# Designing a nanobody against a DUF5678 domain-containing protein

The target is a bacterial DUF5678 domain-containing protein.

Target sequence: MGKKLTWEDMKKNYPDEWLLIADFELDSSGHVVSGVVERHSKEKGDVYRLPALGRSSAFRYTGESDF

Starting nanobody, numbered sequentially like the target: QVQLQESGGGLVQPGGSLRLSCAASGLTDNNYVIGWFRQAPGKEREFVAMIFWDDGLSDYADSVKGRFTISRDNGKNTVYLQMDSLKPEDTAVYYCAARSADFVPFYDPKEYDSWGQGTQVTVSS

The two are predicted to dock like this:
């Protein structure tokens, strides 16, 4: 596994990007606390389309959502 | 809980077109992926197309790319699959399915937890 980062580190390292996060830990609300960033891009499609390494990975955006 | 109902299947000649609809209820937010899958007799259920409910970004299996178009109408809680240039190998029961957008992969039917009952599409001379 690569370096495990906290969510705050992910936001600092990859601002306004989509992330694919392996070896993740979630809080009780389902938010990512930490994990290994396997893939990142400003383009959503570049992150989810390539095969994951045979494991389920968290898919998250580090910017603010207008939801 | 999410509930899904497909419609629009039928019999069509090769080269013809059909439009499938998937009516969704129980979507609690916009954080979903809606997918179309199909299953021919004696085959495994396979990915056809998917769409993110929140922004409409979509993707397709290679076998249908350029011929099929997935779209959504959030005002009607409905996803559509426009199928053009239909071939006999497109014959199958077509299913819509829903899952959270929080985890990948999105192409694997085993990862979807809500399914419609299916609609038959038959492409024959």

All structures and outcomes here come from computer predictions, not measurements.

## CDR3 and its neighbours

What is the expected effect of V104E/Y107N on binding?

Prediction: It is likely far weaker than in the starting design, our running best. In CDR3, Val104 rests against the target's Leu20, Tyr48, Ser57 and Phe59, while Tyr107 touches its Tyr48 and Arg49. Glu104 gains a hydrogen bond but loses both aromatic neighbours, Asn107 shifts away, and binder Asp59 loses its salt bridge to Arg49. A charge probably suits this hydrophobic patch poorly.

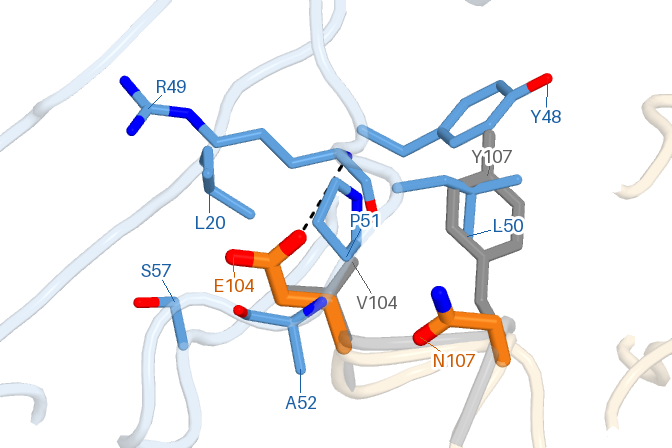
V104E/Y107N near target Leu20, Tyr48 and Arg49, with old side chains gray, new ones orange and target residues blue. Each close-up shows one of several predicted models, with close polar atoms joined by dashes; the text goes by what most predictions agree on, which may be fewer bonds.

Should A101F/D102E be avoided?

Prediction: Yes, binding drops. Phe101 reaches target Trp18, Phe59 and Phe67, where alanine only grazed Phe59. Glu102 keeps the aspartate's backbone hydrogen bonds to target Phe59 and Arg60 but stops packing against Arg60. The added contacts do not explain the decline.

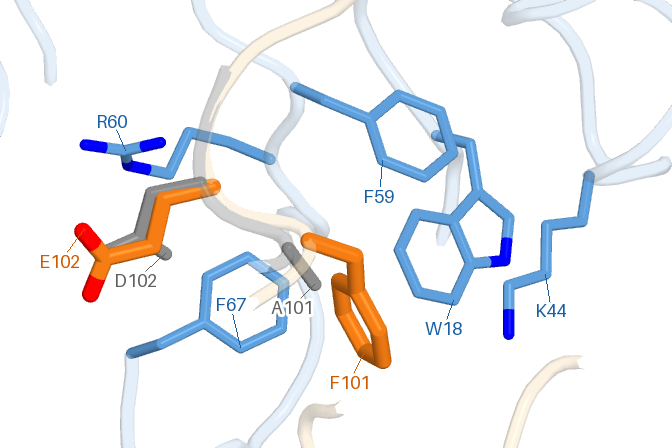
A101F/D102E near target Trp18, Phe59, Arg60 and Phe67.

Does the N30T/F103S variant outperform the running best?

Prediction: No, it falls far short. In CDR1, Thr30 loses the asparagine's contact with target Phe67. Phe103 lies against target Phe24 and Ala58, a nonpolar surface that small, polar serine probably cannot cover.

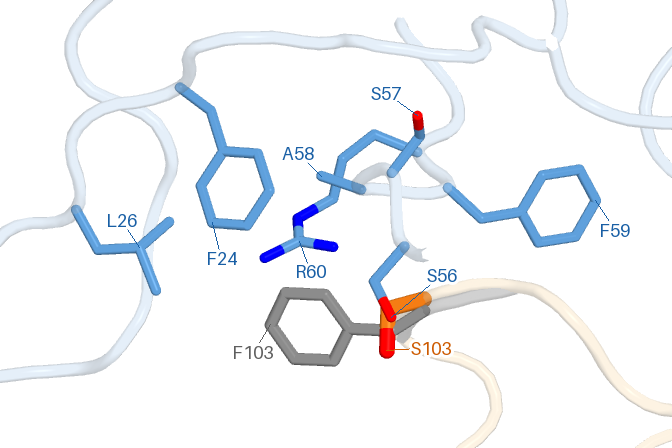
F103S near target Phe24 and Ala58.

## Along the target's helix

Suppose F52I/S58A were present. Would the nanobody bind more poorly?

Prediction: Yes, much more poorly. In CDR2, Phe52 contacts target Lys44, Tyr48 and Phe59, and Ser58 makes a backbone hydrogen bond to target Arg49. Isoleucine may be a poor substitute for the flat ring, but the variant cannot be placed reliably on the target, so the cause is uncertain.

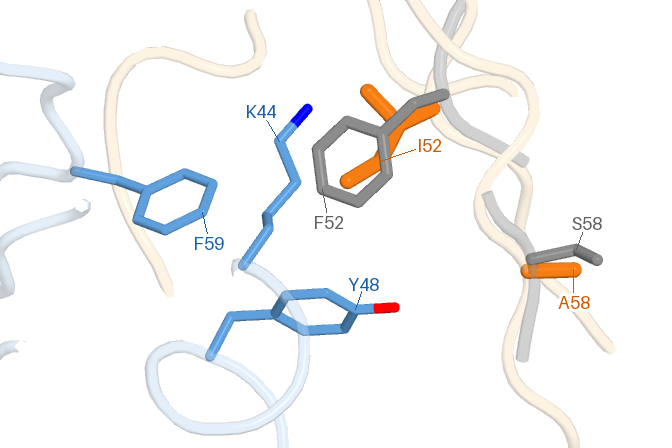
F52I/S58A with target Lys44, Tyr48 and Phe59.

How would you characterise the outcome of F106M/Y107F?

Prediction: Binding is impaired. These CDR3 positions keep their target partners, Tyr48 and Phe59 for Met106, and Tyr48 and Arg49 for Phe107. The contacts offer no explanation, though flexible methionine may fit against aromatic residues less well than a ring does.

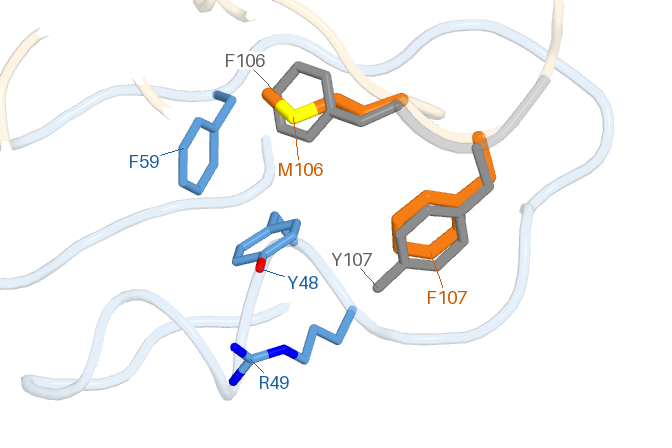
F106M/Y107F near target Tyr48, Arg49 and Phe59.

What is expected of S58G/D59L relative to the running best?

Prediction: Binding is likely weaker. Leucine removes binder Asp59's salt bridge to target Arg49, and Gly58's backbone bonds to target Tyr48 instead of Arg49. Binder Met50, Val104 and Tyr107 all lose contact with Tyr48, suggesting that the charge pair helps seat the nanobody on the helix.

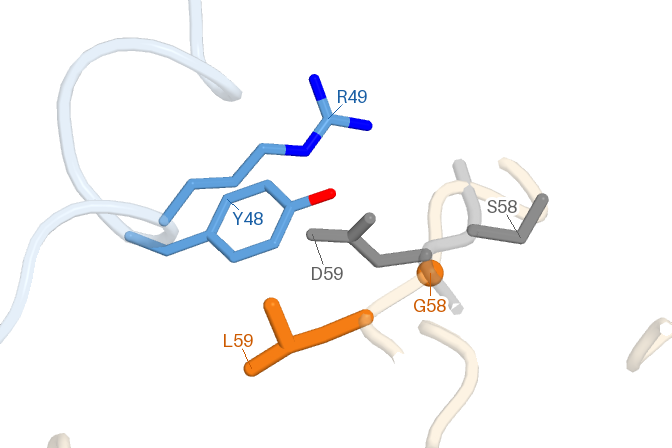
S58G/D59L near target Tyr48 and Arg49.

## Around target Phe24 and Lys44

Should D29E/F103T be avoided?

Prediction: Yes, binding declines. CDR1 position 29 makes no lasting contact with either side chain. Thr103 touches target Ser57 but gives up Phe24 and Ala58, making the missing ring the likelier cause.

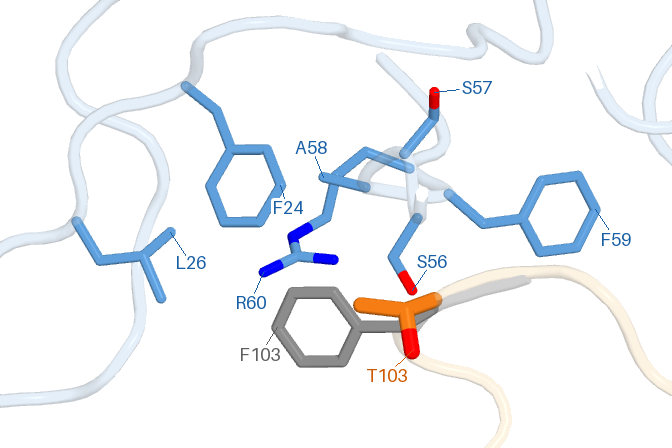
F103T near target Phe24, Ser57 and Ala58.

Does N30S/L57M outperform the running best?

Prediction: No, they perform about alike, and the starting design stays. Met57 replaces one nonpolar side chain with another and still contacts target Lys44 and Tyr48. Ser30 loses target Phe67, so that contact seems dispensable.

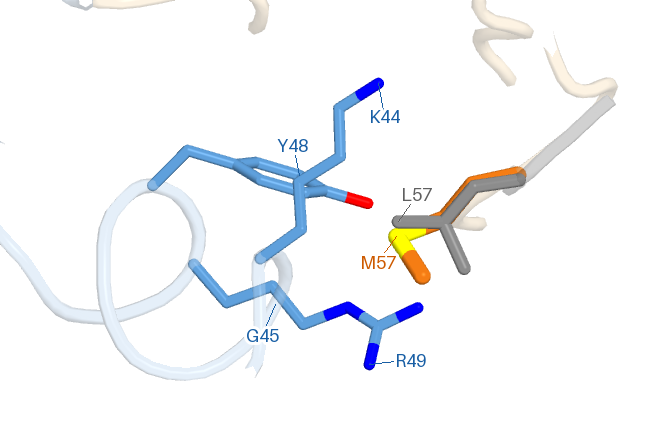
L57M near target Lys44 and Tyr48.

Suppose A101G/F103M were present. Would this be a poorer binder?

Prediction: Yes, a poorer one. Gly101, like alanine, only brushes target Phe59. Met103 keeps target Phe24 and Ala58 and adds Ser56 and Ser57. Reach alone may not replace an aromatic ring, or glycine may loosen the loop.

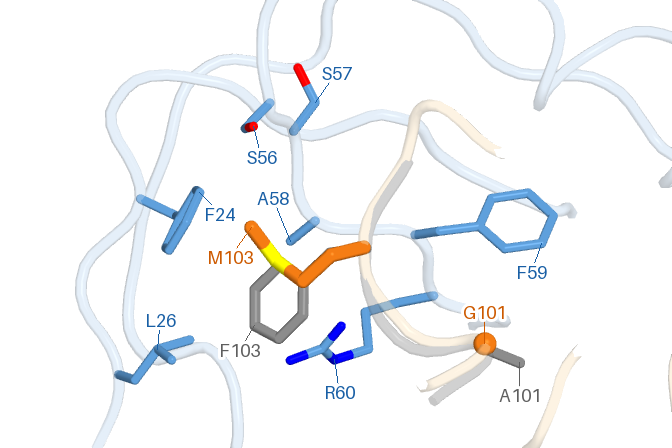
A101G/F103M near target Phe24, Ser56, Ser57 and Ala58.

How would you describe the outcome of F52Y/S58D?

Prediction: Binding is severely impaired, and no dependable bound structure emerges. Tyrosine adds a hydroxyl where Phe52 meets target Lys44, Tyr48 and Phe59, while Asp58 adds a charge near target Arg49. Both substitutions at position 52 accompany large losses, hinting at a tight fit, but each comes with an edit at 58.

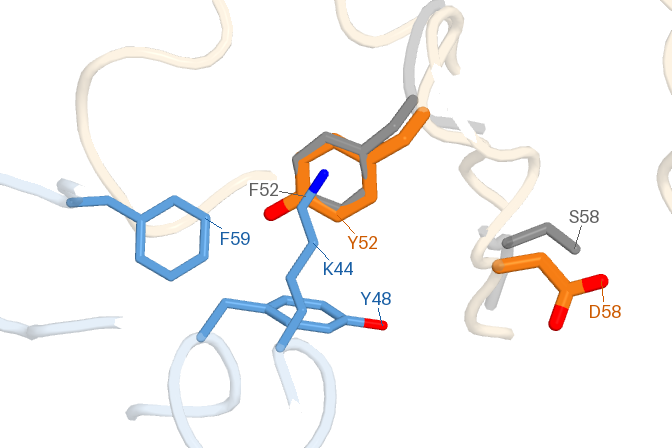
F52Y/S58D with target Lys44, Tyr48 and Phe59.

## Around target Arg60 and Phe67

What is the expected effect of D102Y/Y107H?

Prediction: Binding is likely improved, and this variant becomes the running best. Tyr102 keeps the backbone hydrogen bonds to target Phe59 and Arg60 and packs against both Arg60 and Phe67. Binder Asn31 and Ala101 also meet Phe67, and Asn31 bonds to the backbone of target Asp66. His107 loses the tyrosine's contacts with target Tyr48 and Arg49. The new cluster around Phe67 plausibly drives the gain, although neither edit is tested alone.

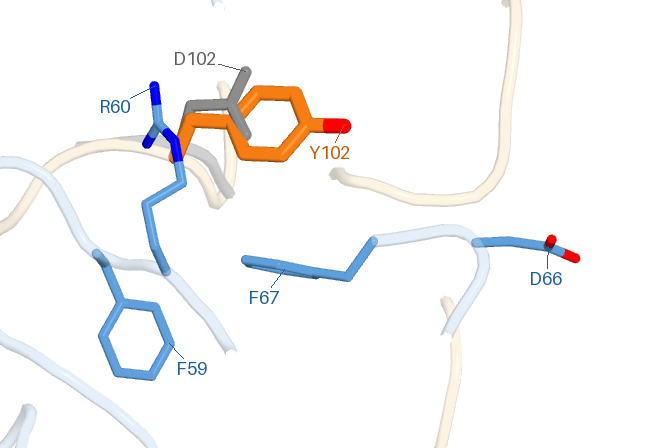
D102Y near target Phe59, Arg60, Asp66 and Phe67.

Should Y102D/F106Y be avoided?

Prediction: Yes, binding drops sharply from the new running best. Restored Asp102 forms a salt bridge with target Arg60, but the cluster around target Phe67 dissolves. Tyr106 keeps target Tyr48 and loses Phe59. The charge pair apparently cannot make up for the lost packing.

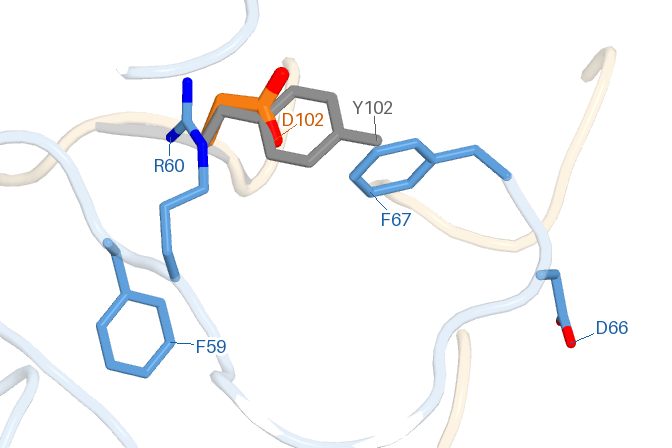
Y102D near target Phe59, Arg60, Asp66 and Phe67.

Does N31V/A101Y outperform the running best?

Prediction: No, it does far worse, and how it would bind is unclear. Both binder positions border target Phe67. Valine cannot make Asn31's side-chain hydrogen bonds, and tyrosine may crowd a space that alanine fits.

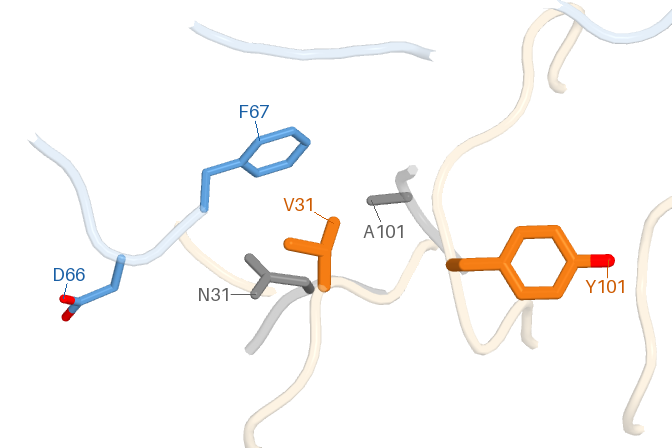
N31V/A101Y laid onto the earlier design's pose, near target Asp66 and Phe67.

Suppose D55Y/Y102D were present. Would binding be poorer?

Prediction: Yes, far poorer. In CDR2, Tyr55 forfeits the salt bridge to target Lys44 and finds no steady partner. Asp102 again comes with loss of the Phe67 cluster, so both edits may contribute.

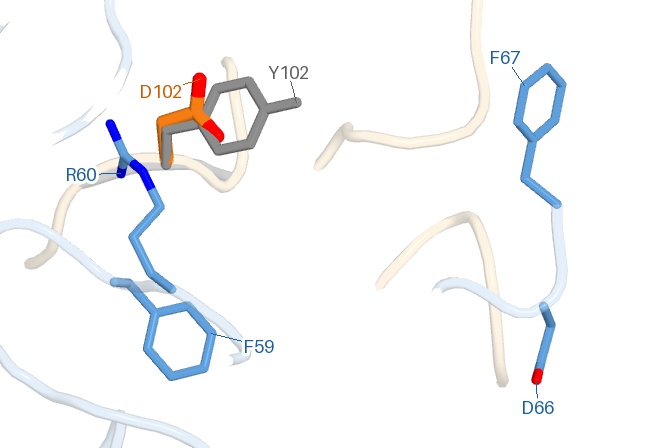
Y102D near target Phe59, Arg60, Asp66 and Phe67.

## The helix and nearby strands

How would you characterise the outcome of S58D/V104F?

Prediction: Binding improves, and both edits join D102Y/Y107H in the running best. Ser58 only skims the helix beforehand, whereas Asp58 makes backbone hydrogen bonds to target Tyr48 and Arg49 and takes over the Arg49 salt bridge from binder Asp59. Phe104 keeps target Leu20, Tyr48 and the backbone bond to Ser57, and trades Phe59 for Ala52. Binder Asn31 loses its bond to target Asp66.

A larger nonpolar group plausibly fills this patch better, though the credit cannot be divided. Since Asp58 is tolerated here, Tyr52 becomes the likelier culprit in F52Y/S58D.

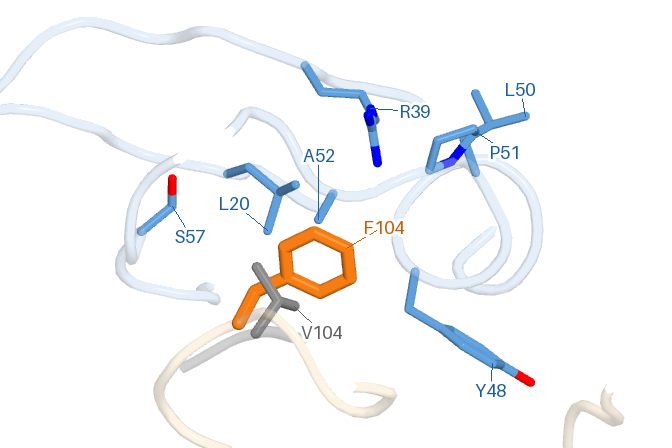
V104F near target Leu20, Tyr48, Ala52 and Ser57.

What is expected of D59Q/F103V relative to the running best?

Prediction: Binding is likely much weaker. Gln59 loses the negative charge but still touches target Arg49 and bonds to its backbone. Val103 abandons target Phe24, Leu26 and Ala58, again suggesting that this surface needs a broad ring.

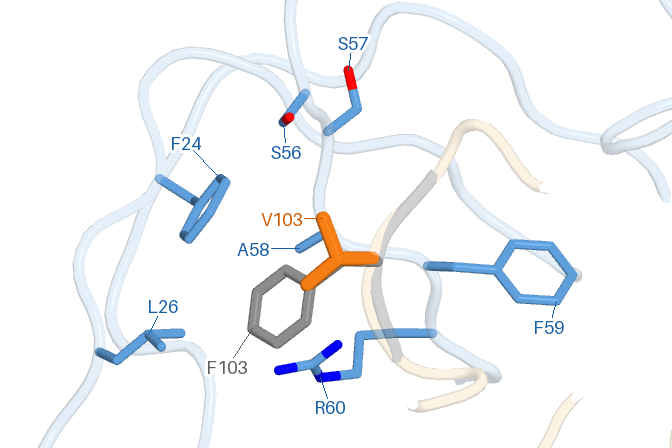
F103V near target Phe24, Leu26 and Ala58.

## The whole interface

The best design overall carries S58D/D102Y/V104F/Y107H. It is predicted to bind far better than the starting nanobody, with a confidently modelled interface.

Final sequence: QVQLQESGGGLVQPGGSLRLSCAASGLTDNNYVIGWFRQAPGKEREFVAMIFWDDGLDDYADSVKGRFTISRDNGKNTVYLQMDSLKPEDTAVYYCAARSAYFFPFHDPKEYDSWGQGTQVTVSS

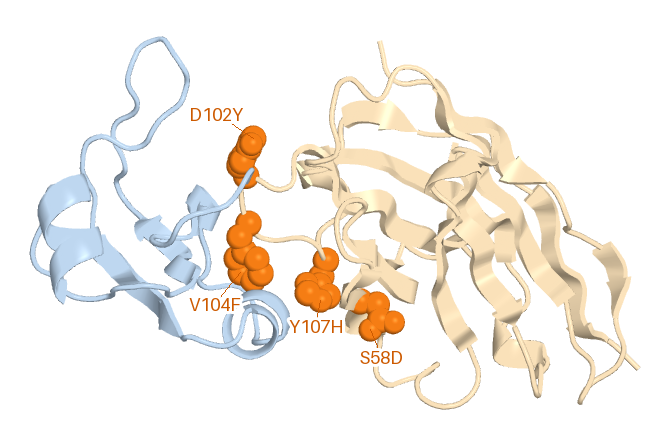
The final complex, with the target pale blue, the binder pale orange and side chains that differ from the start as orange spheres.

The predictions favor an aromatic CDR3: Tyr102 against target Arg60 and Phe67, Phe103 over Phe24, Leu26 and Ala58, Phe104 against Leu20, Tyr48 and Ala52, and Phe106 against Tyr48 and Phe59. Backbone hydrogen bonds from binder positions 102 and 104 hold this loop along the target's strand. Beside target Phe67, they favor keeping Asn31 and the small Ala101.

In CDR2, they favor Phe52 and a nonpolar residue at 57 against the target's helix, with Asp54 and Asp55 facing Lys44, and Asp58 and Asp59 facing Arg49. Binder positions 30 and 107 appear able to give up their contacts.

Because edits come in pairs, individual preferences remain inferences. The predictions argue against replacing Phe52, Phe103 or Phe106, putting an acid at 102 or 104, adding bulk at 101, and removing the CDR2 charges that meet Lys44 and Arg49.